# Engineering an antibody Fv against an HPt domain protein

The target is an HPt domain-containing protein from *Thiothrix lacustris*, and the sequence used may represent one domain of it. The antibody's site lies on helices that present a mixture of hydrophobic and charged side chains.

Target sequence: MSNKMFAAMGAVAMQIGEKETIELFQFALPIVIERQHALEQHLRAKEWAEFKQFAHKSIGSVRIYGSERLEVLLRQAHDIDNDGVDLLAYQQELSKEFEAVIDGIREWLAAH

Starting Fv: VH: QVQLKQSDAELVKPGASVKISCKASGYILTNSSLHWVKQKPEQGLDWIGYIYFYDGKTKYNEKFKDKVTLTADKSSSTASMHLNSLTSEDSAVYFCKRWDETFFYWGQGTTLTVSS VL: DILMTQSHKFMSTSVGDRVSITCKASQDIIPLLAWYQQKPGRSPKVLIYSASERDTGVPDRFTGSGSGTDFTLTISNVQSEDLTDYFCQQLLVPHFTFGVGTKLELK

Folding the sequences together gives this model.
């Protein structure tokens, strides 16, 4: 878990309370997993309109977990179908950053 | 394109039980929660509970835990809400909705009328 | 439970006006709030999620603002089709409670 994600999750707990944060993250974890799978499916199938829509709608939730890199990747979805985009590198980085967020939520929940 | 199609309106007698179904199409439900909401005529919305297709786990609003049982069938992409011991207070429109932090797909609603 | 309070059950306005509908949470919900529009006989339609993010296809005249406990849905240049019901919902924790709604009607 990155220092920024650790700080962001701690800030949520300070703002709304530890119990409420545990409940939020427990509820959110399967949703984040579903979102990763849906985005990866649309990307593999080159369903650009669906990919762009799902990516845009996911930006707000990743801010809560403090993943700046994932937010950048989700904003880059706007240009996913442009010439010169390295789709393999993008897909690999997108998967890596989603997994980092998921693991970060799991680690936070395990510590609390 | 995700669609949530609910079963038809029901007219039932007090004391009976009913099953309201919600079939999803255009998306896999295995990693999502399906929520249920009650709306009495000209009133607000009450959250009933959810079920995860991923592991079958449920969460109920305490108000409804003795009234409602939620189930899901992955093979048919169908979630169901079972209401028991019906009374006139159960007469309402019941909505299923797929929900995560940013996506709100609603079924068309199922009207339940419990007539004496 | 987190209580969601919409202080006005009814609000009167005119076509072309600017109106603001308020929603107050009993505790901090971050910006985890949605606004819905519901027309008679229809299912709710999300207008705004995460307090300020407009859903796809929602006209620019709908604006959400606020964070923490105080949230506002603003409708600029009200249209006749906007004269209907509006609900807020907190999305932080179960029971994901709704406001009782505000009916926007013609002055």
């Amino acid at each position: 878990m990155s220092n920024k994600m650790f700080a962001a999750m701690g800030a949520v707990a300070m703002q709304i309370g530890e119990k409420e944060t545990i409940e939020l993250f427990q509820f959110a974890l399967p949703i984040v997993i579903e979102r990763q799978h849906a985005l990866e499916q649309h990307l593999r199938a080159k369903e650009w309109a669906e990919f762009k829509q799902f990516a845009h709608k996911s930006i707000g939730s990743v801010r809560i977990y403090g993943s700046e890199r994932l937010e950048v990747l989700l904003r880059q979805a706007h240009d996913i179908d442009n010439d010169g985009v390295d789709l393999l590198a993008y897909q690999q980085e997108l998967s890596k950053e989603f997994e980092a967020v998921i693991d970060g939520i799991r680690e936070w929940l395990a510590a609390h | 394109q995700v669609q949530l199609k609910q079963s038809d309106a029901e007219l039932v007698k007090p004391g009976a039980s009913v099953k309201i179904s919600c079939k999803a199409s255009g998306y896999i439900l295995t990693n999502s929660s399906l929520h249920w909401v009650k709306q009495k005529p000209e009133q607000g919305l009450d959250w009933i509970g959810y079920i995860y297709f991923y592991d079958g786990k449920t969460k109920y609003n305490e108000k409804f835990k003795d009234k409602v049982t939620l189930t899901a069938d992955k093979s048919s992409s169908t979630a169901s809400m079972h209401l028991n011991s019906l009374t006139s207070e159960d007469s309402a429109v019941y909505f299923c909705k797929r929900w995560d932090e940013t996506f709100f797909y609603w079924g068309q609603g199922t009207t339940l009328t419990v007539s004496s | 439970d987190i209580l969601m309070t919409q202080s006005h059950k009814f609000m009167s306005t005119s076509v072309g006006d600017r109106v603001s509908i308020t929603c107050k949470a009993s505790q901090d919900i971050i910006p985890l709030l949605a606004w819905y529009q519901q027309k008679p006989g229809r299912s709710p339609k999300v207008l705004i999620y995460s307090a300020s993010e407009r859903d796809t296809g929602v006209p620019d005249r709908f604006t959400g603002s606020g964070s923490g406990t105080d949230f506002t849905l603003t409708i600029s240049n009200v249209q006749s089709e906007d004269l209907t019901d509006y609900f807020c919902q907190q999305l932080l924790v179960p029971h994901f409670t709704f406001g009782v709604g505000t009916k926007l009607e013609l002055k």

HC and LC denote the antibody's heavy and light chains, and residues without either prefix belong to the target. Numbering is sequential along each chain. All structures and binding outcomes here are computed rather than measured. Each mutant is made from, and compared with, the best design so far, called the reference.

## The HC CDR3 loop and the LC contacts

HC F103→G + LC I30→L is predicted to bind far more weakly than the starting Fv, which remains the reference. HC F103, in CDR3, rests against F54 and K57, while LC I30, in CDR1, touches I16. The mutant cannot be placed reliably on the target. Glycine removes an aromatic ring and loosens the backbone, a plausible cause, although the substitutions are not tested separately.

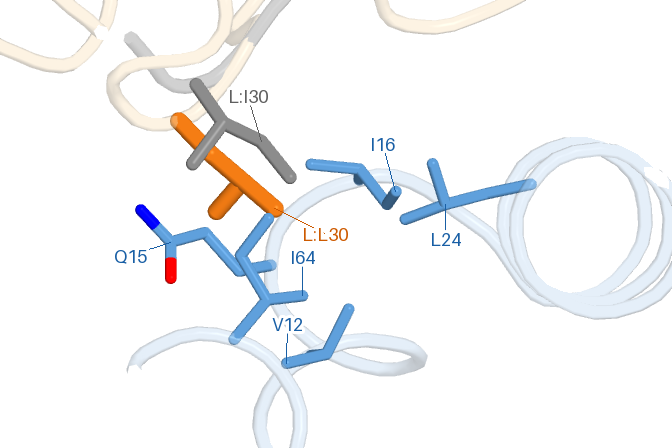
LC I30→L near Q15, I16 and L24, with the old side chain in gray, the new one in orange and target residues in blue. These views use one predicted model apiece and draw its polar contacts as dashes; the description keeps to bonds found in a majority of the models.

With LC D55→P, computed binding goes down sharply. The CDR2 aspartate forms a salt bridge with K57, and the mutant has no dependable modelled complex. Proline both removes the charge and restricts the backbone, so either effect could be responsible.

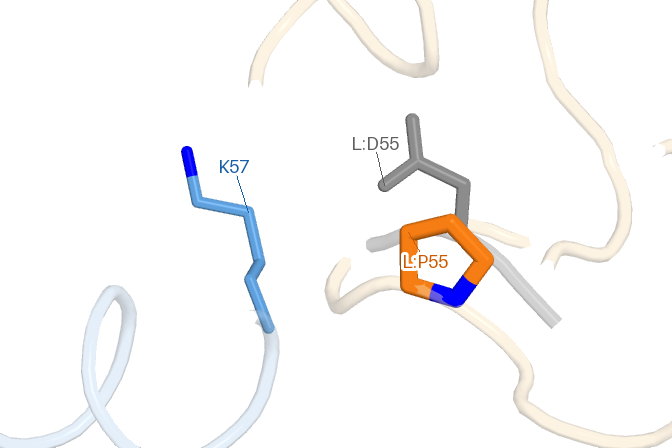
LC D55→P beside K57 of the target.

HC T102→S has higher predicted affinity and becomes the reference. The CDR3 threonine lies against K57 and hydrogen-bonds to its backbone. Serine keeps these contacts and adds a hydrogen bond through its own backbone. Losing the methyl group may let the loop settle more closely against K57.

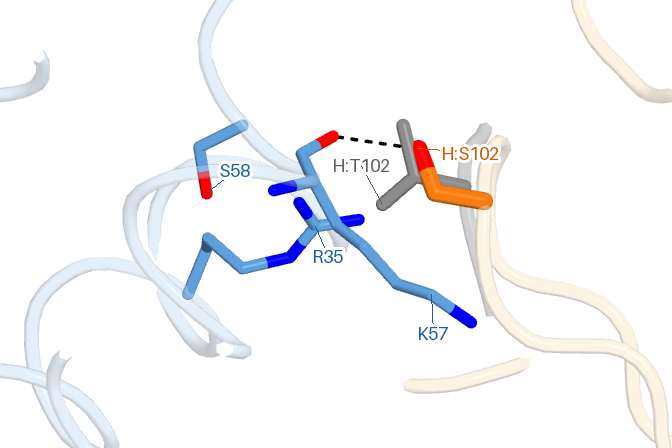
HC T102→S with R35, K57 and S58.

HC S102→P + LC E53→F is much less likely to bind, by the model, and is discarded. In the reference, LC E53 of CDR2 only grazes H56, whereas HC S102 is hydrogen-bonded to K57. Proline lacks an amide hydrogen and could disrupt that arrangement, but no trustworthy structure emerges to show which substitution matters.

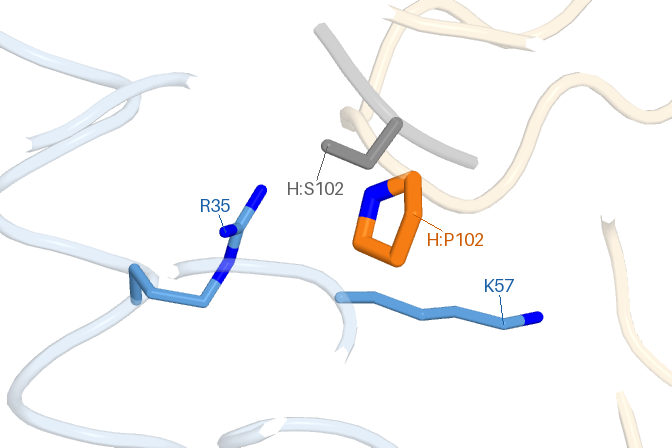
HC S102→P beside R35 and K57.

## Aromatic contacts around F27 and K57

Predicted affinity is far lower for HC Y52→I + HC F103→L. HC Y52, in CDR2, lies against P30 and hydrogen-bonds to the backbone of F27, while HC F103 covers F54 and K57. The mutant's placement is uncertain. Both replacements are hydrophobic, which suggests that at least one position needs something more, perhaps the reach and flat face of a ring.

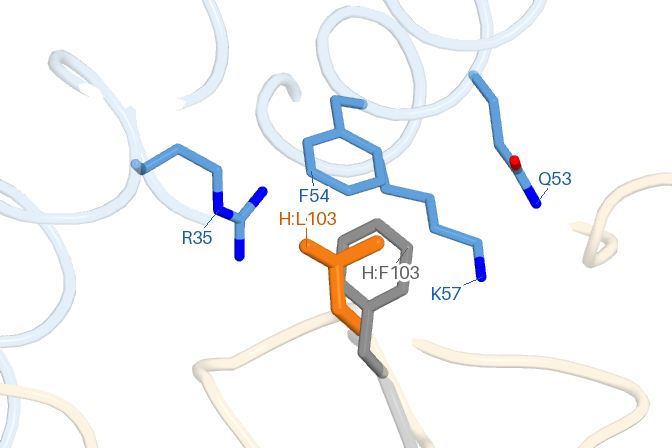
HC F103→L among R35, Q53, F54 and K57.

HC T30→K + LC Y49→Q is inferior by the score, so the reference stands. HC residue 30, in CDR1, goes from brushing E34 to making a backbone hydrogen bond with it, and HC E101 gains a hydrogen bond to Y65. However, framework residue LC Y49 had rested against K57, which glutamine scarcely reaches, and HC S102 loses its own backbone bond to that lysine. The losses around K57 appear to outweigh the gains.

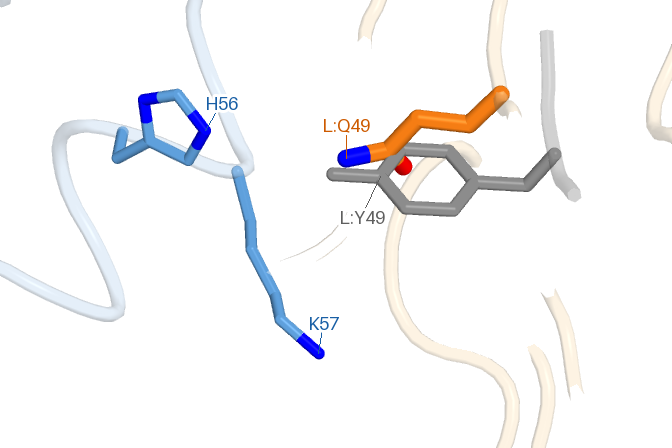
LC Y49→Q next to H56 and K57.

Computed binding goes up with HC E101→F + LC I30→L, and both substitutions are carried forward. Although HC E101 forms a salt bridge with R35 in the starting Fv, by this stage it only skims A28, R35, S61 and Y65. Phenylalanine instead nestles against L24, F27, A28 and I31. LC L30 keeps the I16 contact and adds Q15. Trading a poorly engaged charge for hydrophobic packing is a likely benefit, though either substitution may contribute.

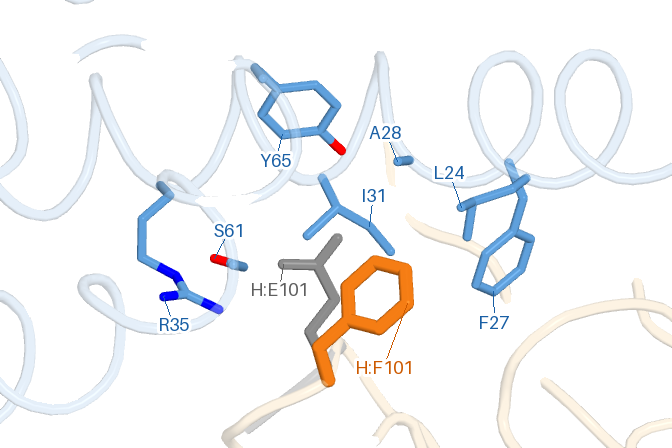
HC E101→F with surrounding target residues, including L24, F27, A28, I31 and R35.

HC F103→Y + LC F96→R is predicted to bind much more weakly than this new reference. The tyrosine stays against F54 and K57 and hydrogen-bonds to the F54 backbone, but gives up packing with R35 and Q53. In LC CDR3, arginine finds no stable partner where phenylalanine had touched F27. HC H35 and HC Y50 also lose F27, and HC Y52 loses P30. A charge beside this hydrophobic cluster probably unsettles it, and new polar links from HC S102 to R35 and LC E53 to R63 do not compensate.

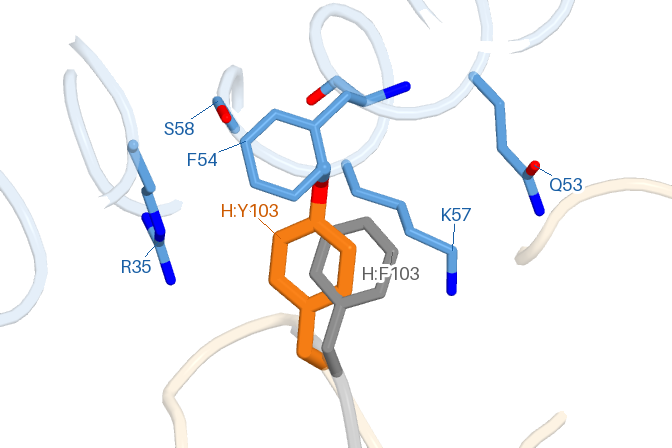
HC F103→Y near Q53, F54 and K57.

## The HC CDR3 tip and the LC rim

HC D100→Y + HC S102→D is far inferior by the score. HC D100 touches I31 and holds R35 through a salt bridge and a backbone hydrogen bond; tyrosine lies against E34 and F54 instead. The new HC D102 pairs with R35 and hydrogen-bonds to S61, leaving K57. HC F101 shifts from L24 and F27 toward R35, A38 and L39, and HC R98 loses its salt bridge with E34. Moving the negative charge along the loop seems to pull it into a less favorable position.

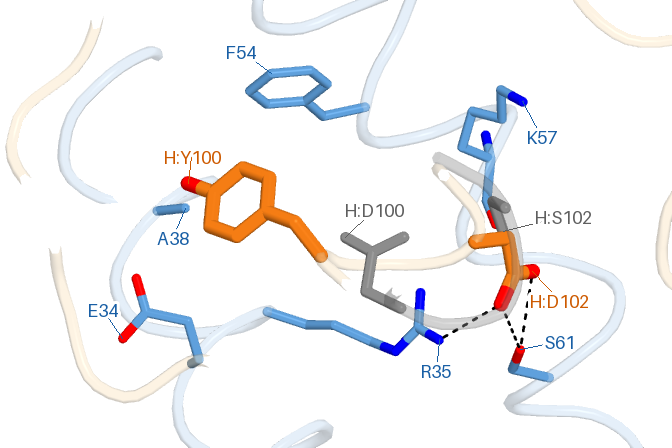
HC D100→Y + HC S102→D near E34, R35, F54 and K57, with the old binder laid onto the new pose.

By the model, HC F101→L + LC Y49→R is much less likely to bind. The original rings contact the patch around I31 and the side of K57, respectively, and the mutant yields no reliable complex. Arginine may repel K57, and leucine may fit the patch less well, but their effects cannot be separated.

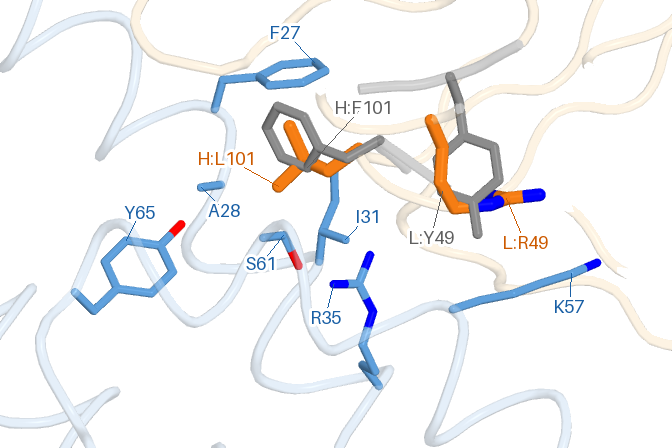
HC F101→L + LC Y49→R with F27, A28, I31 and K57.

LC D28→E + LC P94→N has lower predicted affinity and is not kept. In CDR1, glutamate preserves the hydrogen bond to Q15 but loses the aspartate's packing against Q15 and I16. LC residue 94, in CDR3, hardly reaches E23 in either form, and HC F101 gains contact with S61. The cost may come from the lost packing or from a more flexible loop without proline.

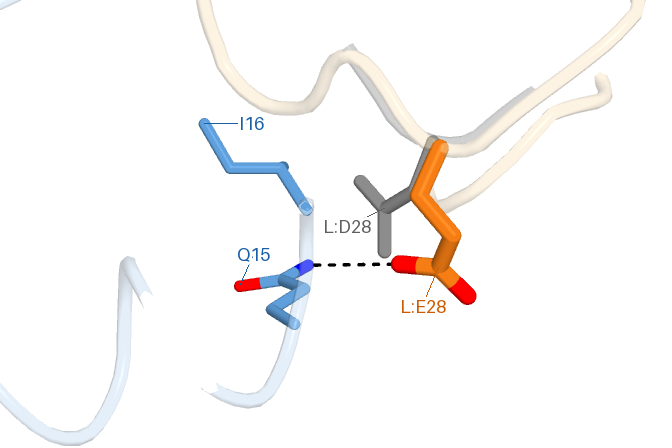
LC D28→E beside Q15 and I16.

## The HC loops along F27, P30 and I31

HC S33→A + HC Y52→F leaves computed binding about the same, and the reference is retained. Alanine in CDR1 meets F27 more fully than serine does, and HC N31 gains contact with E34. Phenylalanine gives up the hydrogen bond to the F27 backbone but lies against F27 and P30. The tyrosine hydroxyl thus seems dispensable, at least alongside this added packing.

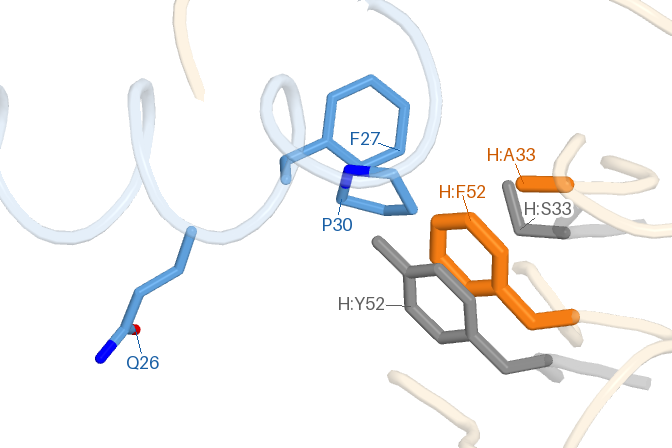
HC S33→A + HC Y52→F with Q26, F27 and P30.

Predicted affinity is essentially unchanged by HC W99→D + HC S102→A, which is not adopted. The CDR3 tryptophan's contact with F27 gives way to a glancing approach to I31. Alanine loses the hydrogen bond to the K57 backbone but keeps its own backbone bond and its packing there. Neither the indole nor the serine hydroxyl appears essential, although opposing effects could cancel.

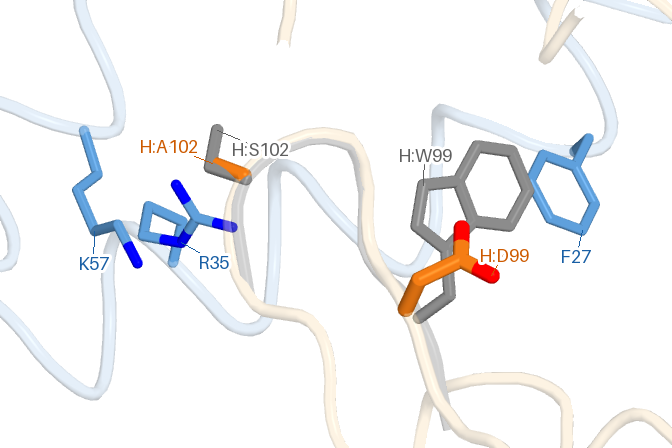
HC W99→D + HC S102→A near F27, R35 and K57.

HC Y52→W + HC F101→M is predicted to bind more tightly and becomes the reference. Tryptophan loses the tyrosine's hydrogen bond but spreads across F27, P30 and I31. Methionine retains A28 and I31 while releasing L24 and F27. At E34, HC N31 gains packing and HC R98 loses its salt bridge. The broader ring is a reasonable explanation for the gain, but methionine's flexibility could also help.

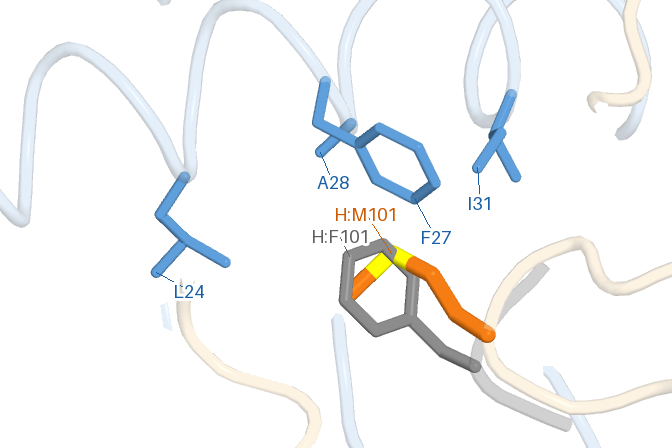
HC F101→M among L24, F27, A28 and I31.

With HC N31→L + HC W52→I, computed binding goes down. The CDR1 leucine keeps the asparagine's contacts with P30 and E34 and adds a backbone hydrogen bond to E34. Isoleucine makes no lasting contact where tryptophan had covered F27, P30 and I31, which is probably the more important change.

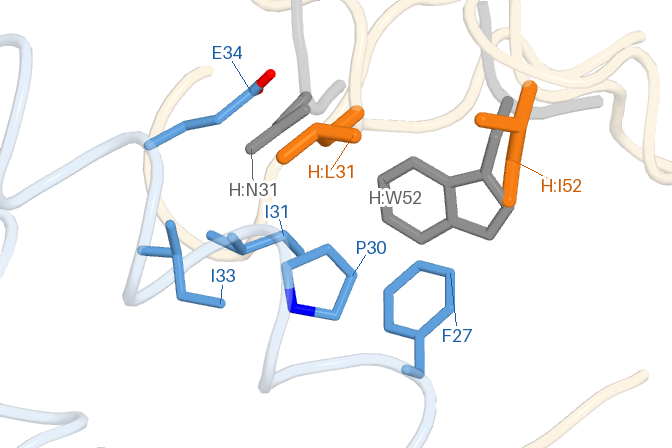
HC N31→L + HC W52→I with F27, P30, I31 and E34.

## The interface as a whole

The best design carries HC Y52→W + HC E101→M + HC T102→S + LC I30→L. Its predicted affinity is far higher than that of the starting Fv, and its interface is modelled with confidence.

Final Fv: VH: QVQLKQSDAELVKPGASVKISCKASGYILTNSSLHWVKQKPEQGLDWIGYIWFYDGKTKYNEKFKDKVTLTADKSSSTASMHLNSLTSEDSAVYFCKRWDMSFFYWGQGTTLTVSS VL: DILMTQSHKFMSTSVGDRVSITCKASQDILPLLAWYQQKPGRSPKVLIYSASERDTGVPDRFTGSGSGTDFTLTISNVQSEDLTDYFCQQLLVPHFTFGVGTKLELK

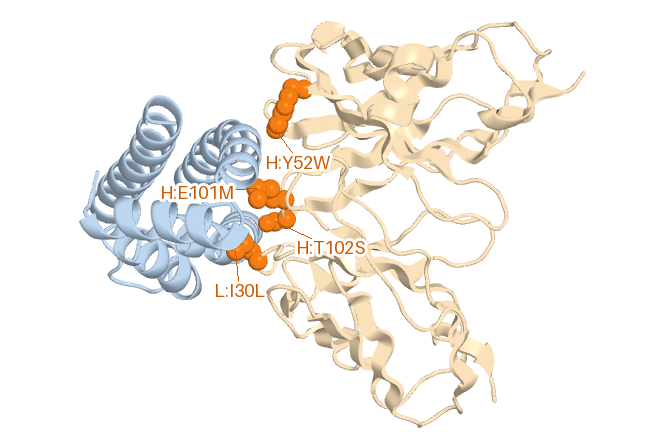
The final complex, with the target in pale blue, the binder in pale orange and side chains that differ from the start as orange spheres.

The predictions favor hydrophobic coverage of F27, A28, P30 and I31. An aromatic residue suits HC 52, with tryptophan in the best design, and methionine or phenylalanine suits HC 101, while HC H35, HC Y50 and LC F96 surround F27. Nearby, aspartate at HC 100 pairs with R35. Around K57, the model prefers a small residue such as serine at HC 102, phenylalanine at HC 103, tyrosine at LC 49 and aspartate at LC 55. At the rim, LC D28 and LC L30 cover Q15 and I16.

The predictions disfavor proline at LC 55 or HC 102, arginine at LC 49 or LC 96, moving the charge from HC 100 to HC 102, and removing the ring at HC 52, HC 103 or LC 49. Only HC T102→S and LC D55→P are tested alone, so the other preferences are inferences from paired substitutions and modelled contacts.